# A two-helix minibinder against FabZ

The starting design is a 76-residue minibinder that lays two helices against FabZ, the 3-hydroxyacyl-[acyl-carrier-protein] dehydratase of Campylobacter jejuni.

Target sequence: MIDVMQIQEILPHRYPFLLVDKITELKVKEVVLGYKNISISDHVFMGHFPGHPIYPGVLILEGMAQTGGVLAFESMEDKVDPKSKVVYFTGIDGAKFRNPVRPGDRLDYEMSVVKNRGNMWIFKGQAFVDGNLVAEAELKAMIVDK

Starting design: GMSEEERAKAELKIMAELHEESIEYMEKNGEDVEKRKEGMKSFALVAVELVLGKEVAERLKGLSAEEVLEEIKKLA

Predicted complex (target, then binder):
């Protein structure tokens, strides 16, 4: 289990654009599980939408991407300083939003490695609330030197 | 109500605003934000491609991170 303080040592993302609260399972070069608690106090609900809070689909994808970033950094064989690298997302394919995500939900992320060749990573991403699929996509990234 | 396209654009605008707030937060806390902007920009461009299409995303690739965020807010 990797808490939010440890995540901030791995990822460059910070408040209010750090969208994963905890990593619950990580299998090097295979899969990562994490989550974000969705709170009515989340800043996004100021504008999306007044009186009708629904968590934005693009932010679900970003949270999956950040979760995948943790897996990618933790899967590197040389124990690199995360501050010496940048995760550079190059594509999202097949994005589907199957159910709305609302305040009070725990948004569970699952990112599985489809392919890794050197710096290049392809992930199958899925997000769940109460075990029900709410979003899915394929995410492509590269990890490069700063 | 709001069309699906209008909702997706509103989501991009919110994303851009959160990015800007994160940059401000990092600056106030003395963090070196310039190198981190490239990763943030890269996902912003991917989100633009998803919502607004490949041609729009390609137009924005040459811009700085801040310019990309400003353009996203104009397009939304």
């Amino acid at each position: 289990m990797i808490d939010v303080m440890q995540i901030q040592e791995i990822l460059p993302h910070r408040y209010p654009f750090l969208l994963v609260d905890k990593i619950t399972e990580l299998k090097v070069k295979e899969v990562v599980l994490g989550y974000k608690n969705i709170s009515i106090s989340d800043h996004v609900f100021m504008g999306h939408f007044p009186g009708h809070p629904i968590y934005p689909g693009v932010l679900i994808l970003e949270g999956m991407a950040q979760t995948g970033g943790v897996l990618a950094f933790e899967s590197m064989e040389d124990k690199v300083d995360p501050k010496s690298k940048v995760v550079y997302f190059t594509g999202i394919d097949g994005a589907k939003f199957r159910n709305p995500v609302r305040p009070g939900d725990r948004l569970d992320y699952e990112m599985s490695v489809v392919k890794n060749r050197g710096n290049m990573w392809i992930f199958k991403g899925q997000a769940f609330v109460d075990g029900n699929l709410v979003a899915e996509a394929e995410l492509k990234a590269m990890i490069v030197d700063k | 109500g709001m069309s699906e396209e209008e909702r997706a654009k509103a989501e991009l605008k919110i994303m851009a605003e959160l990015h800007e707030e994160s940059i401000e937060y990092m600056e106030k806390n003395g963090e070196d934000v310039e190198k981190r902007k490239e990763g943030m920009k890269s996902f912003a461009l991917v989100a633009v491609e998803l919502v607004l299409g490949k041609e729009v995303a390609e137009r924005l690739k040459g811009l700085s991170a801040e310019e990309v965020l400003e353009e996203i807010k104009k397009l939304a």

The binder's first helix runs from the target's H48 and F49, past F17, to R14 and Y15. A loop follows, in which binder E31 forms a salt bridge with target R14. The second helix lies along the target's strand from Y88 to I92, with binder F43 nestled between that strand and a target helix carrying L61, E62 and A65.

All structures and outcomes here are computed predictions, and none has been tested experimentally. Each step makes two substitutions in the parent, the best design so far.

## The strand edge and the H48 site

Step 1 makes M2→I and S42→M, and prediction places the pair about level with the parent. Binder I2 touches target F49 as methionine did. Binder M42 still lies against target Y88 but lacks serine's hydrogen bond to the backbone of F89. Binder F43 and V46 also lose touch with target F89, while binder R36 and E38 gain contacts with target H13 and Y88. The gains may offset the losses, and the parent stays.

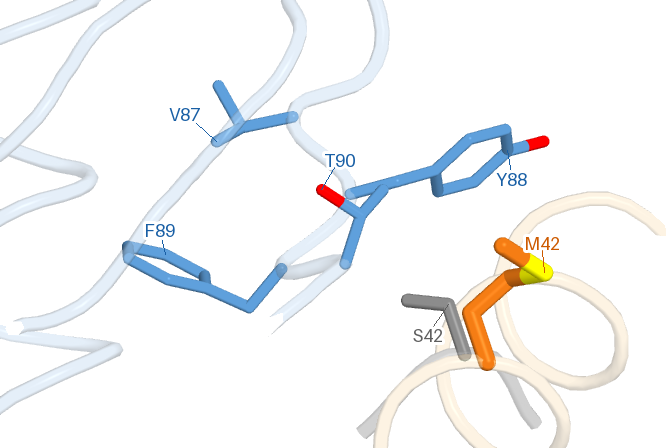
S42→M beside target Y88 and F89, with the old side chain gray, the new one orange and target residues blue. In every panel, a dashed line is a polar contact in that particular model; a bond that most other predictions lack is treated as absent in the text.

In step 2, E11→A with E21→F appears, by prediction, to compromise binding severely. In the parent, binder E11 hydrogen-bonds to target H48 and the backbone of G57, and binder E21 hydrogen-bonds to target H43. Neither alanine nor phenylalanine has a side chain able to make such bonds. The variant has no reliable placement on the target, so its contacts cannot be read.

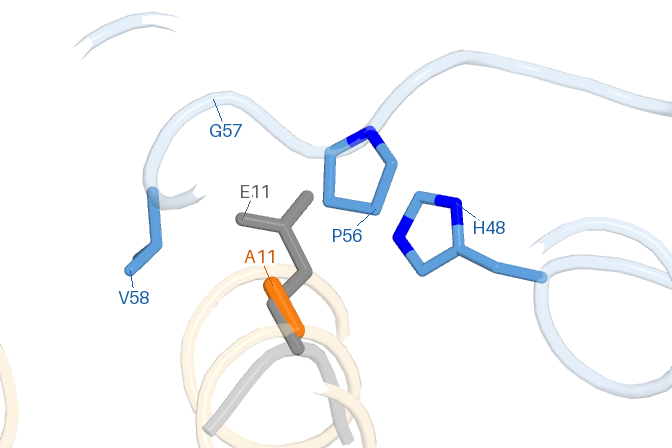
E11→A with target H48, P56, G57 and V58.

Step 3 tries E11→I and H19→Y, which compute as far worse than the parent. Isoleucine offers bulk but no polar group for target H48 or G57, and tyrosine enlarges a binder residue that rests on target F17. Again no dependable pose emerges. The loss of binder E11, shared with the previous step, is a plausible cause.

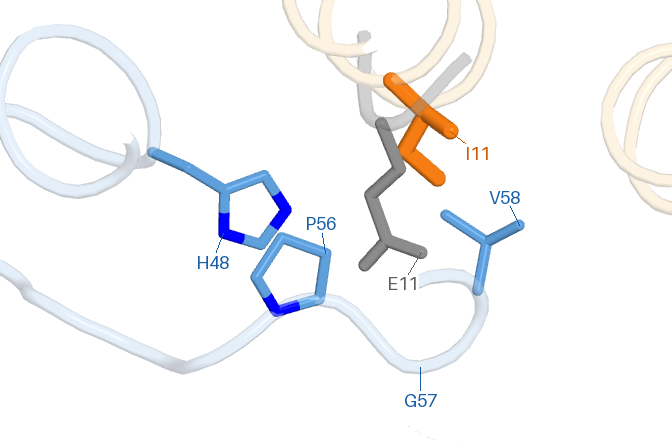
E11→I among target H48, P56, G57 and V58.

With A10→F and R36→K in step 4, the parent is expected to be outperformed. Binder A10 only grazes target F49, whereas F10 covers G47, H48 and F49. Binder K36 behaves much like the arginine, touching target P12 and keeping a positive charge near R14. Elsewhere, binder M40 gains target H13 and F17, and binder L18 trades target H43 for V44. The ring's added nonpolar contact is an attractive explanation, although the two substitutions are not tested apart. Both are carried into the new parent.

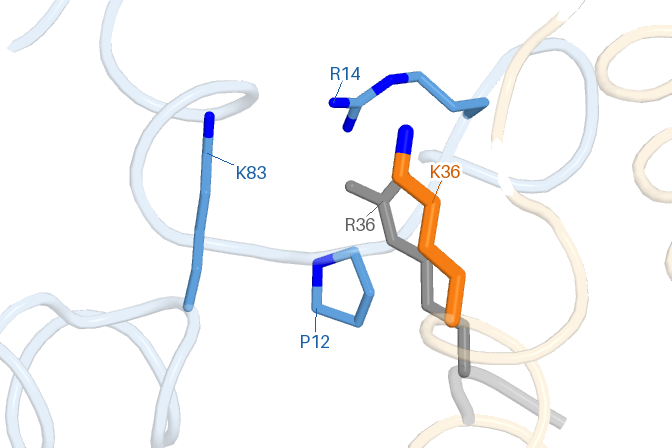
R36→K near target P12, R14 and K83.

## Binder position 11 and the connecting loop

Step 5 combines E11→D and E31→S, and the prediction puts them far below the parent. Binder D11 keeps both hydrogen bonds, to target H48 and G57, and adds a contact with V58. Binder S31, short and uncharged, loses the salt bridge to target R14 and finds no lasting partner. Binder L18 also slips off target V44. The lost charge pair is the clearest change, though the shorter acid at position 11 may carry a cost that its contacts do not reveal.

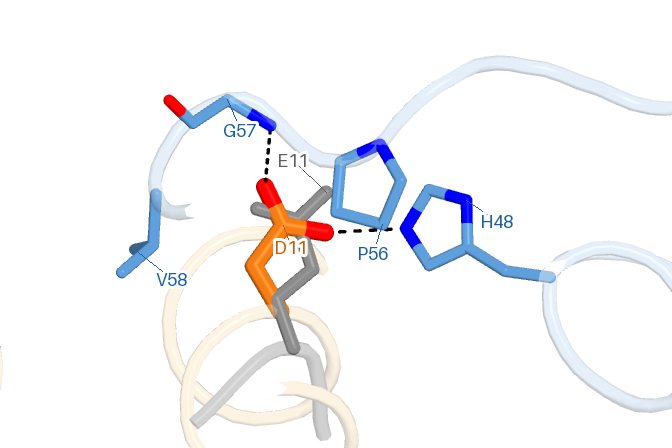
E11→D with target H48, P56, G57 and V58.

In step 6, E11→M with E31→Q appears to weaken predicted binding greatly. The binder adopts a different pose, with M11 against target F17 and E62, and Q31 against target P50. Both acids have become neutral, and their original partners, target H48, G57 and R14, are left behind. This suggests that such polar contacts help set where the binder sits.

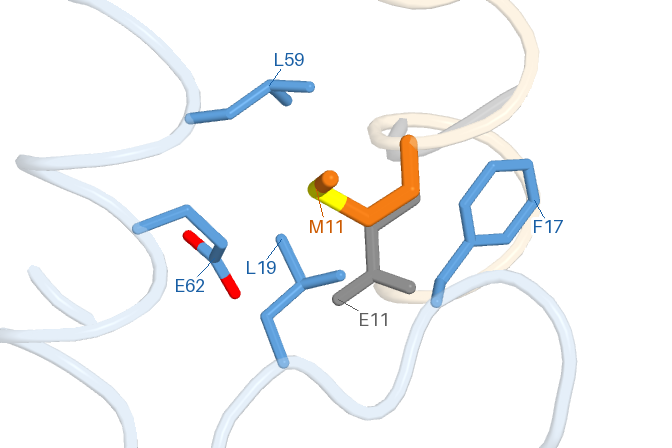
E11→M with target F17, L19, L59 and E62, the old binder laid onto the new pose.

Step 7, E11→K with K35→N, is modelled as far worse than the parent. Binder K35 only brushes target K146, so there is little contact to lose there. At position 11, lysine reverses the charge and replaces a hydrogen-bond acceptor with a donor, which probably suits the target's H48 and G57 poorly. The variant settles into no trustworthy pose.

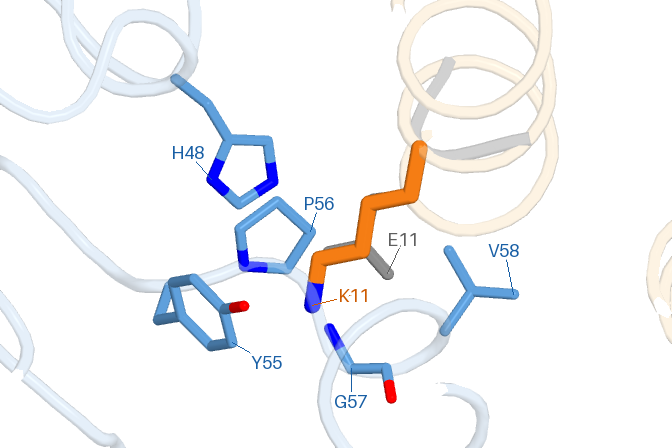
E11→K near target H48, P56 and G57, the variant laid onto the earlier design's pose.

## The pocket beside F89 and the loop around R14

If F43→Y and L50→T are made, as in step 8, the parent is expected to remain much the better binder. Binder F43 touches target L61, E62, A65, F89 and I92. Tyrosine loses L61 and I92, perhaps because its hydroxyl is hard to accommodate among these nonpolar side chains. Binder T50 gives up leucine's contact with target A95 and only skims I92. Both substitutions add polarity and reduce packing, so either could be responsible.

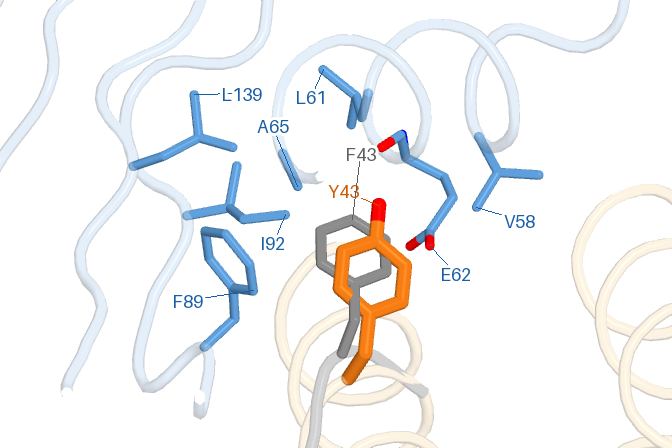
F43→Y among target L61, E62, A65, F89 and I92.

Step 9 brings E11→V and M40→A, which the prediction ranks far beneath the parent. Valine cannot reproduce binder E11's hydrogen bonds to target H48 and G57. Alanine removes most of the side chain with which binder M40 reaches target H13 and F17. With a contact point stripped from each helix, the binding position is uncertain.

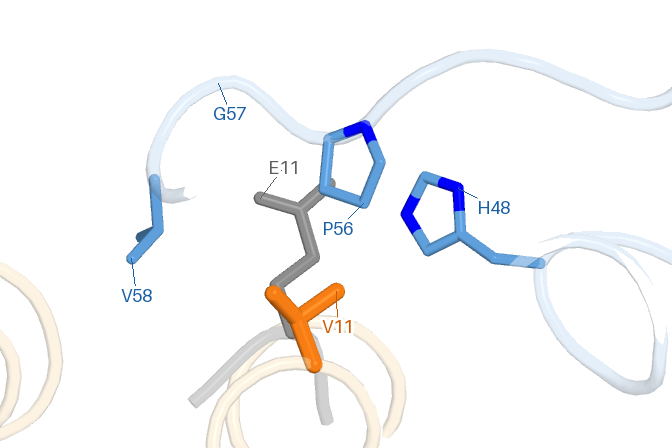
E11→V beside target H48, P56, G57 and V58.

In step 10, Y25→S with M26→F appears, in the model, to undermine binding badly. In the parent, binder Y25 lies against target R14 and Y15, and binder M26 also leans on R14. Serine removes a broad aromatic surface, while phenylalanine puts a rigid ring in place of a flexible chain. The ring apparently cannot make up for the one removed next door, though without a reliable pose this remains an inference.

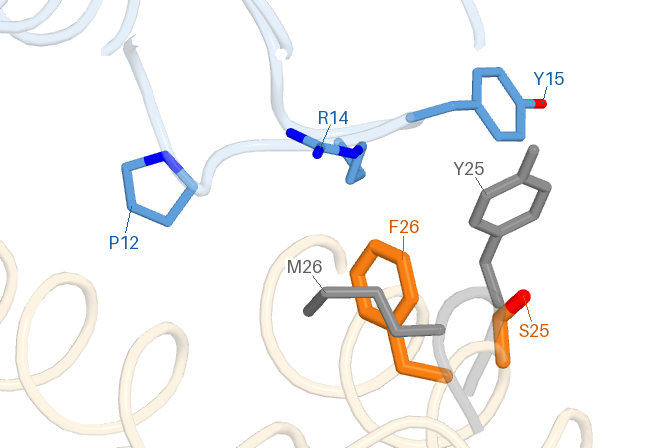
Y25→S and M26→F with target P12, R14 and Y15.

Step 11 pairs L18→F with E38→R, and the computed result is far worse than the parent. Binder F18 keeps leucine's contacts with target F17, V44 and L59 but exchanges P16 for H43. Binder E38 only grazes target V86 and Y88, whereas R38 meets target K146, bringing two positive side chains together. Binder E31 also packs less closely against target R14. Crowding or charge repulsion could contribute, but these modest shifts do not clearly explain so large a drop.

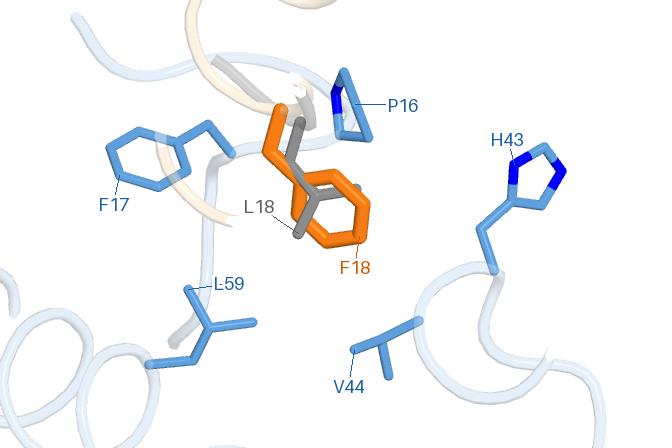
L18→F among target P16, F17, H43, V44 and L59.

Given K36→Y and F43→I in step 12, the parent is expected to stay the better binder. Binder Y36 moves from target P12 to H13 and removes the positive charge near R14, while binder M40 loses H13. Binder I43 retains only target E62 and F89, suggesting that a short, branched side chain cannot reach across the pocket. Binder K35 gains hydrogen bonds to the backbone of target P82 and K83, but the variant still falls short.

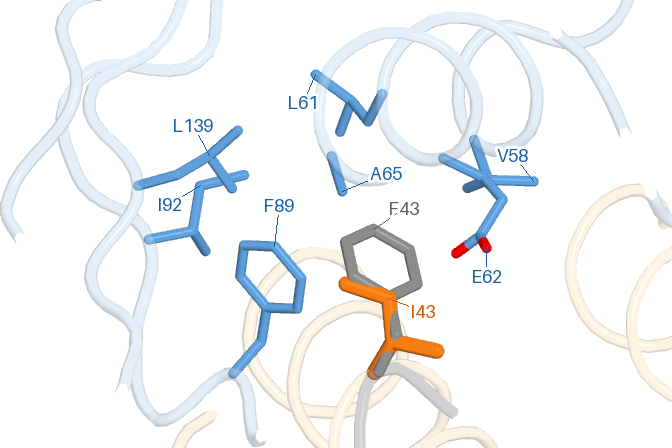
F43→I with target L61, E62, A65, F89 and I92.

## Polar and nonpolar contacts along both helices

Step 13 introduces E11→N and K35→D, and prediction sets them far below the parent. An aspartate at binder position 35 could in principle pair with target K146, but no credible pose forms to show it. Asparagine can hydrogen-bond, yet it is shorter than glutamate and uncharged. Polarity alone may therefore be insufficient for the target's H48 site.

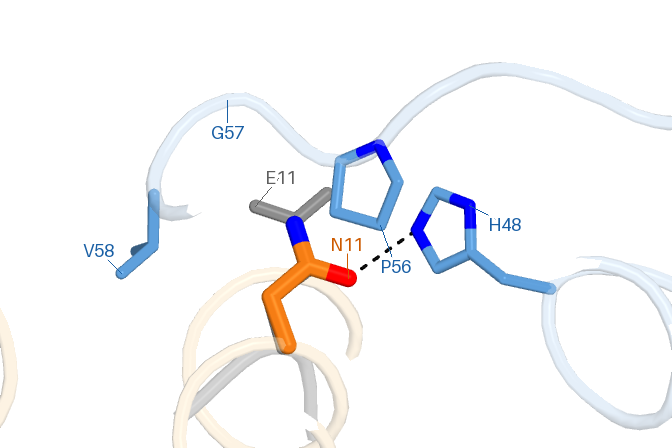
E11→N near target H48, P56, G57 and V58.

In step 14, E31→S with E38→Q appears to reduce predicted binding. Binder S31 again loses the salt bridge to target R14, while Q38 brushes target V86, little changed from the glutamate's marginal contact. This points to the salt bridge as useful. The drop is smaller than in step 5, where E31→S comes with E11→D, hinting that even aspartate is an imperfect replacement for binder E11.

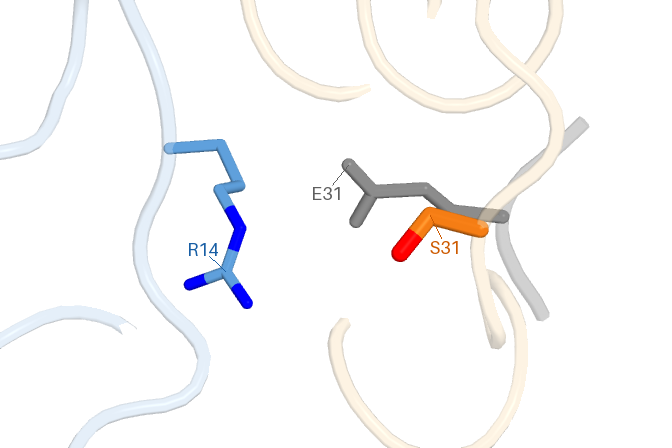
E31→S beside target R14.

Step 15, S42→A with F43→N, is predicted to be far worse than the parent, and its placement is unreliable. Alanine removes binder S42's hydrogen bond to the backbone of target F89, but that bond also disappears in step 1 with no net penalty. Suspicion therefore falls more on binder N43, a small polar amide where a large ring had met target L61, A65, F89 and I92.

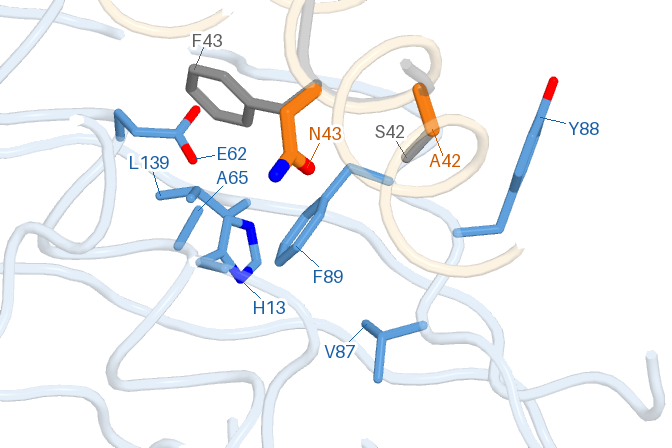
S42→A and F43→N near target E62, A65, Y88 and F89, the variant laid onto the earlier design's pose.

With E21→M and F43→M in step 16, the parent is expected to be surpassed. In this parent, binder E21 touches only target P16 and no longer has its starting hydrogen bond to target H43. Binder M21 packs against both, and binder L18 regains target H43 while losing V44. Binder M43 gives up target I92 but keeps L61, E62, A65 and F89. Being long and unbranched, methionine may reach target L61 and A65 where isoleucine does not. The improvement belongs to the pair, and both substitutions pass into the new parent.

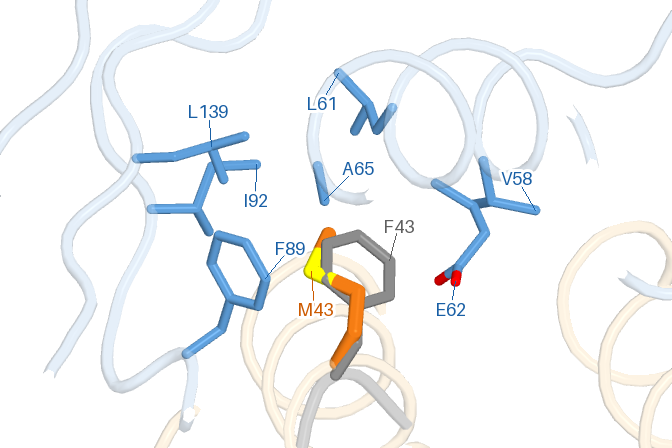
F43→M among target L61, E62, A65, F89 and I92.

Step 17 makes M15→E and S22→L, which prediction places far below the parent. Binder M15 rests on target F17 and L59, a nonpolar patch where a carboxylate would be costly to bury. Binder S22 hydrogen-bonds to the backbone of target R14 and Y15, which the bulkier leucine side chain cannot do. No convincing pose remains, and either mismatch could be the cause.

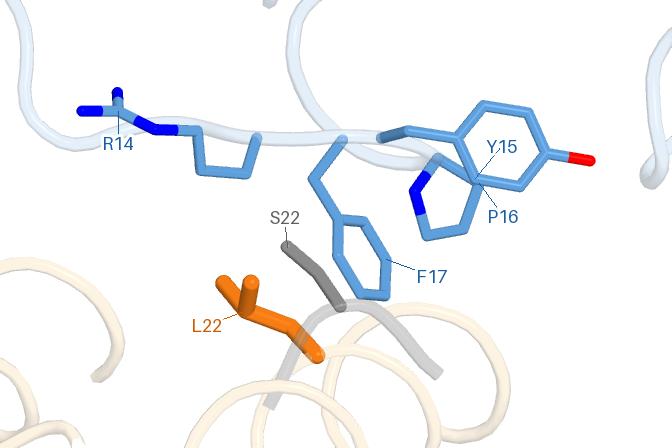
S22→L beside target R14, Y15, P16 and F17.

## What the target asks of a binder

The best design is the parent made in step 16. It carries A10→F, E21→M, R36→K and F43→M, has a confidently modelled interface, and is predicted to bind far better than the starting design.

Final design: GMSEEERAKFELKIMAELHEMSIEYMEKNGEDVEKKKEGMKSMALVAVELVLGKEVAERLKGLSAEEVLEEIKKLA

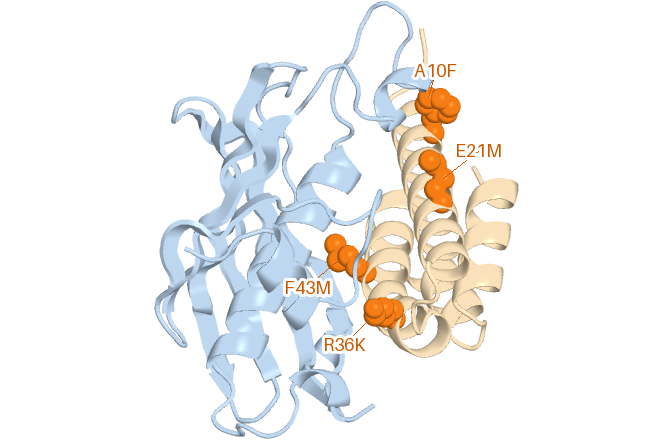
The whole final complex, with the target pale blue, the binder pale orange and the side chains that differ from the start as orange spheres.

Because substitutions come in pairs, the preferences at single positions are inferences. The predictions most consistently favor glutamate at binder position 11, hydrogen-bonded to target H48 and the backbone of G57. Every variant that replaces it fares far worse. They also favor an acid at binder position 31 to pair with target R14, and a small hydroxyl side chain at position 22 for the backbone of target R14 and Y15.

Around these polar contacts, the predictions favor well-fitted nonpolar packing. Binder F10 covers target G47 to F49, binder M15, L18, M21 and M40 line the patch around target P16 and F17, and binder Y25 and M26 flank target R14. Binder position 43 suits methionine or phenylalanine, nonpolar and long enough to reach target L61, while binder V46 and L50 continue along the strand toward target A95. Binder positions 2 and 42 seem more tolerant.

The predictions disfavor polar or short, branched side chains at binder position 43, charge against target F17 and L59, and trimming the side chains at binder positions 25, 40 and 50. Extra bulk is no general remedy, since variants that enlarge binder positions 18, 22 or 26 are all predicted to bind far worse.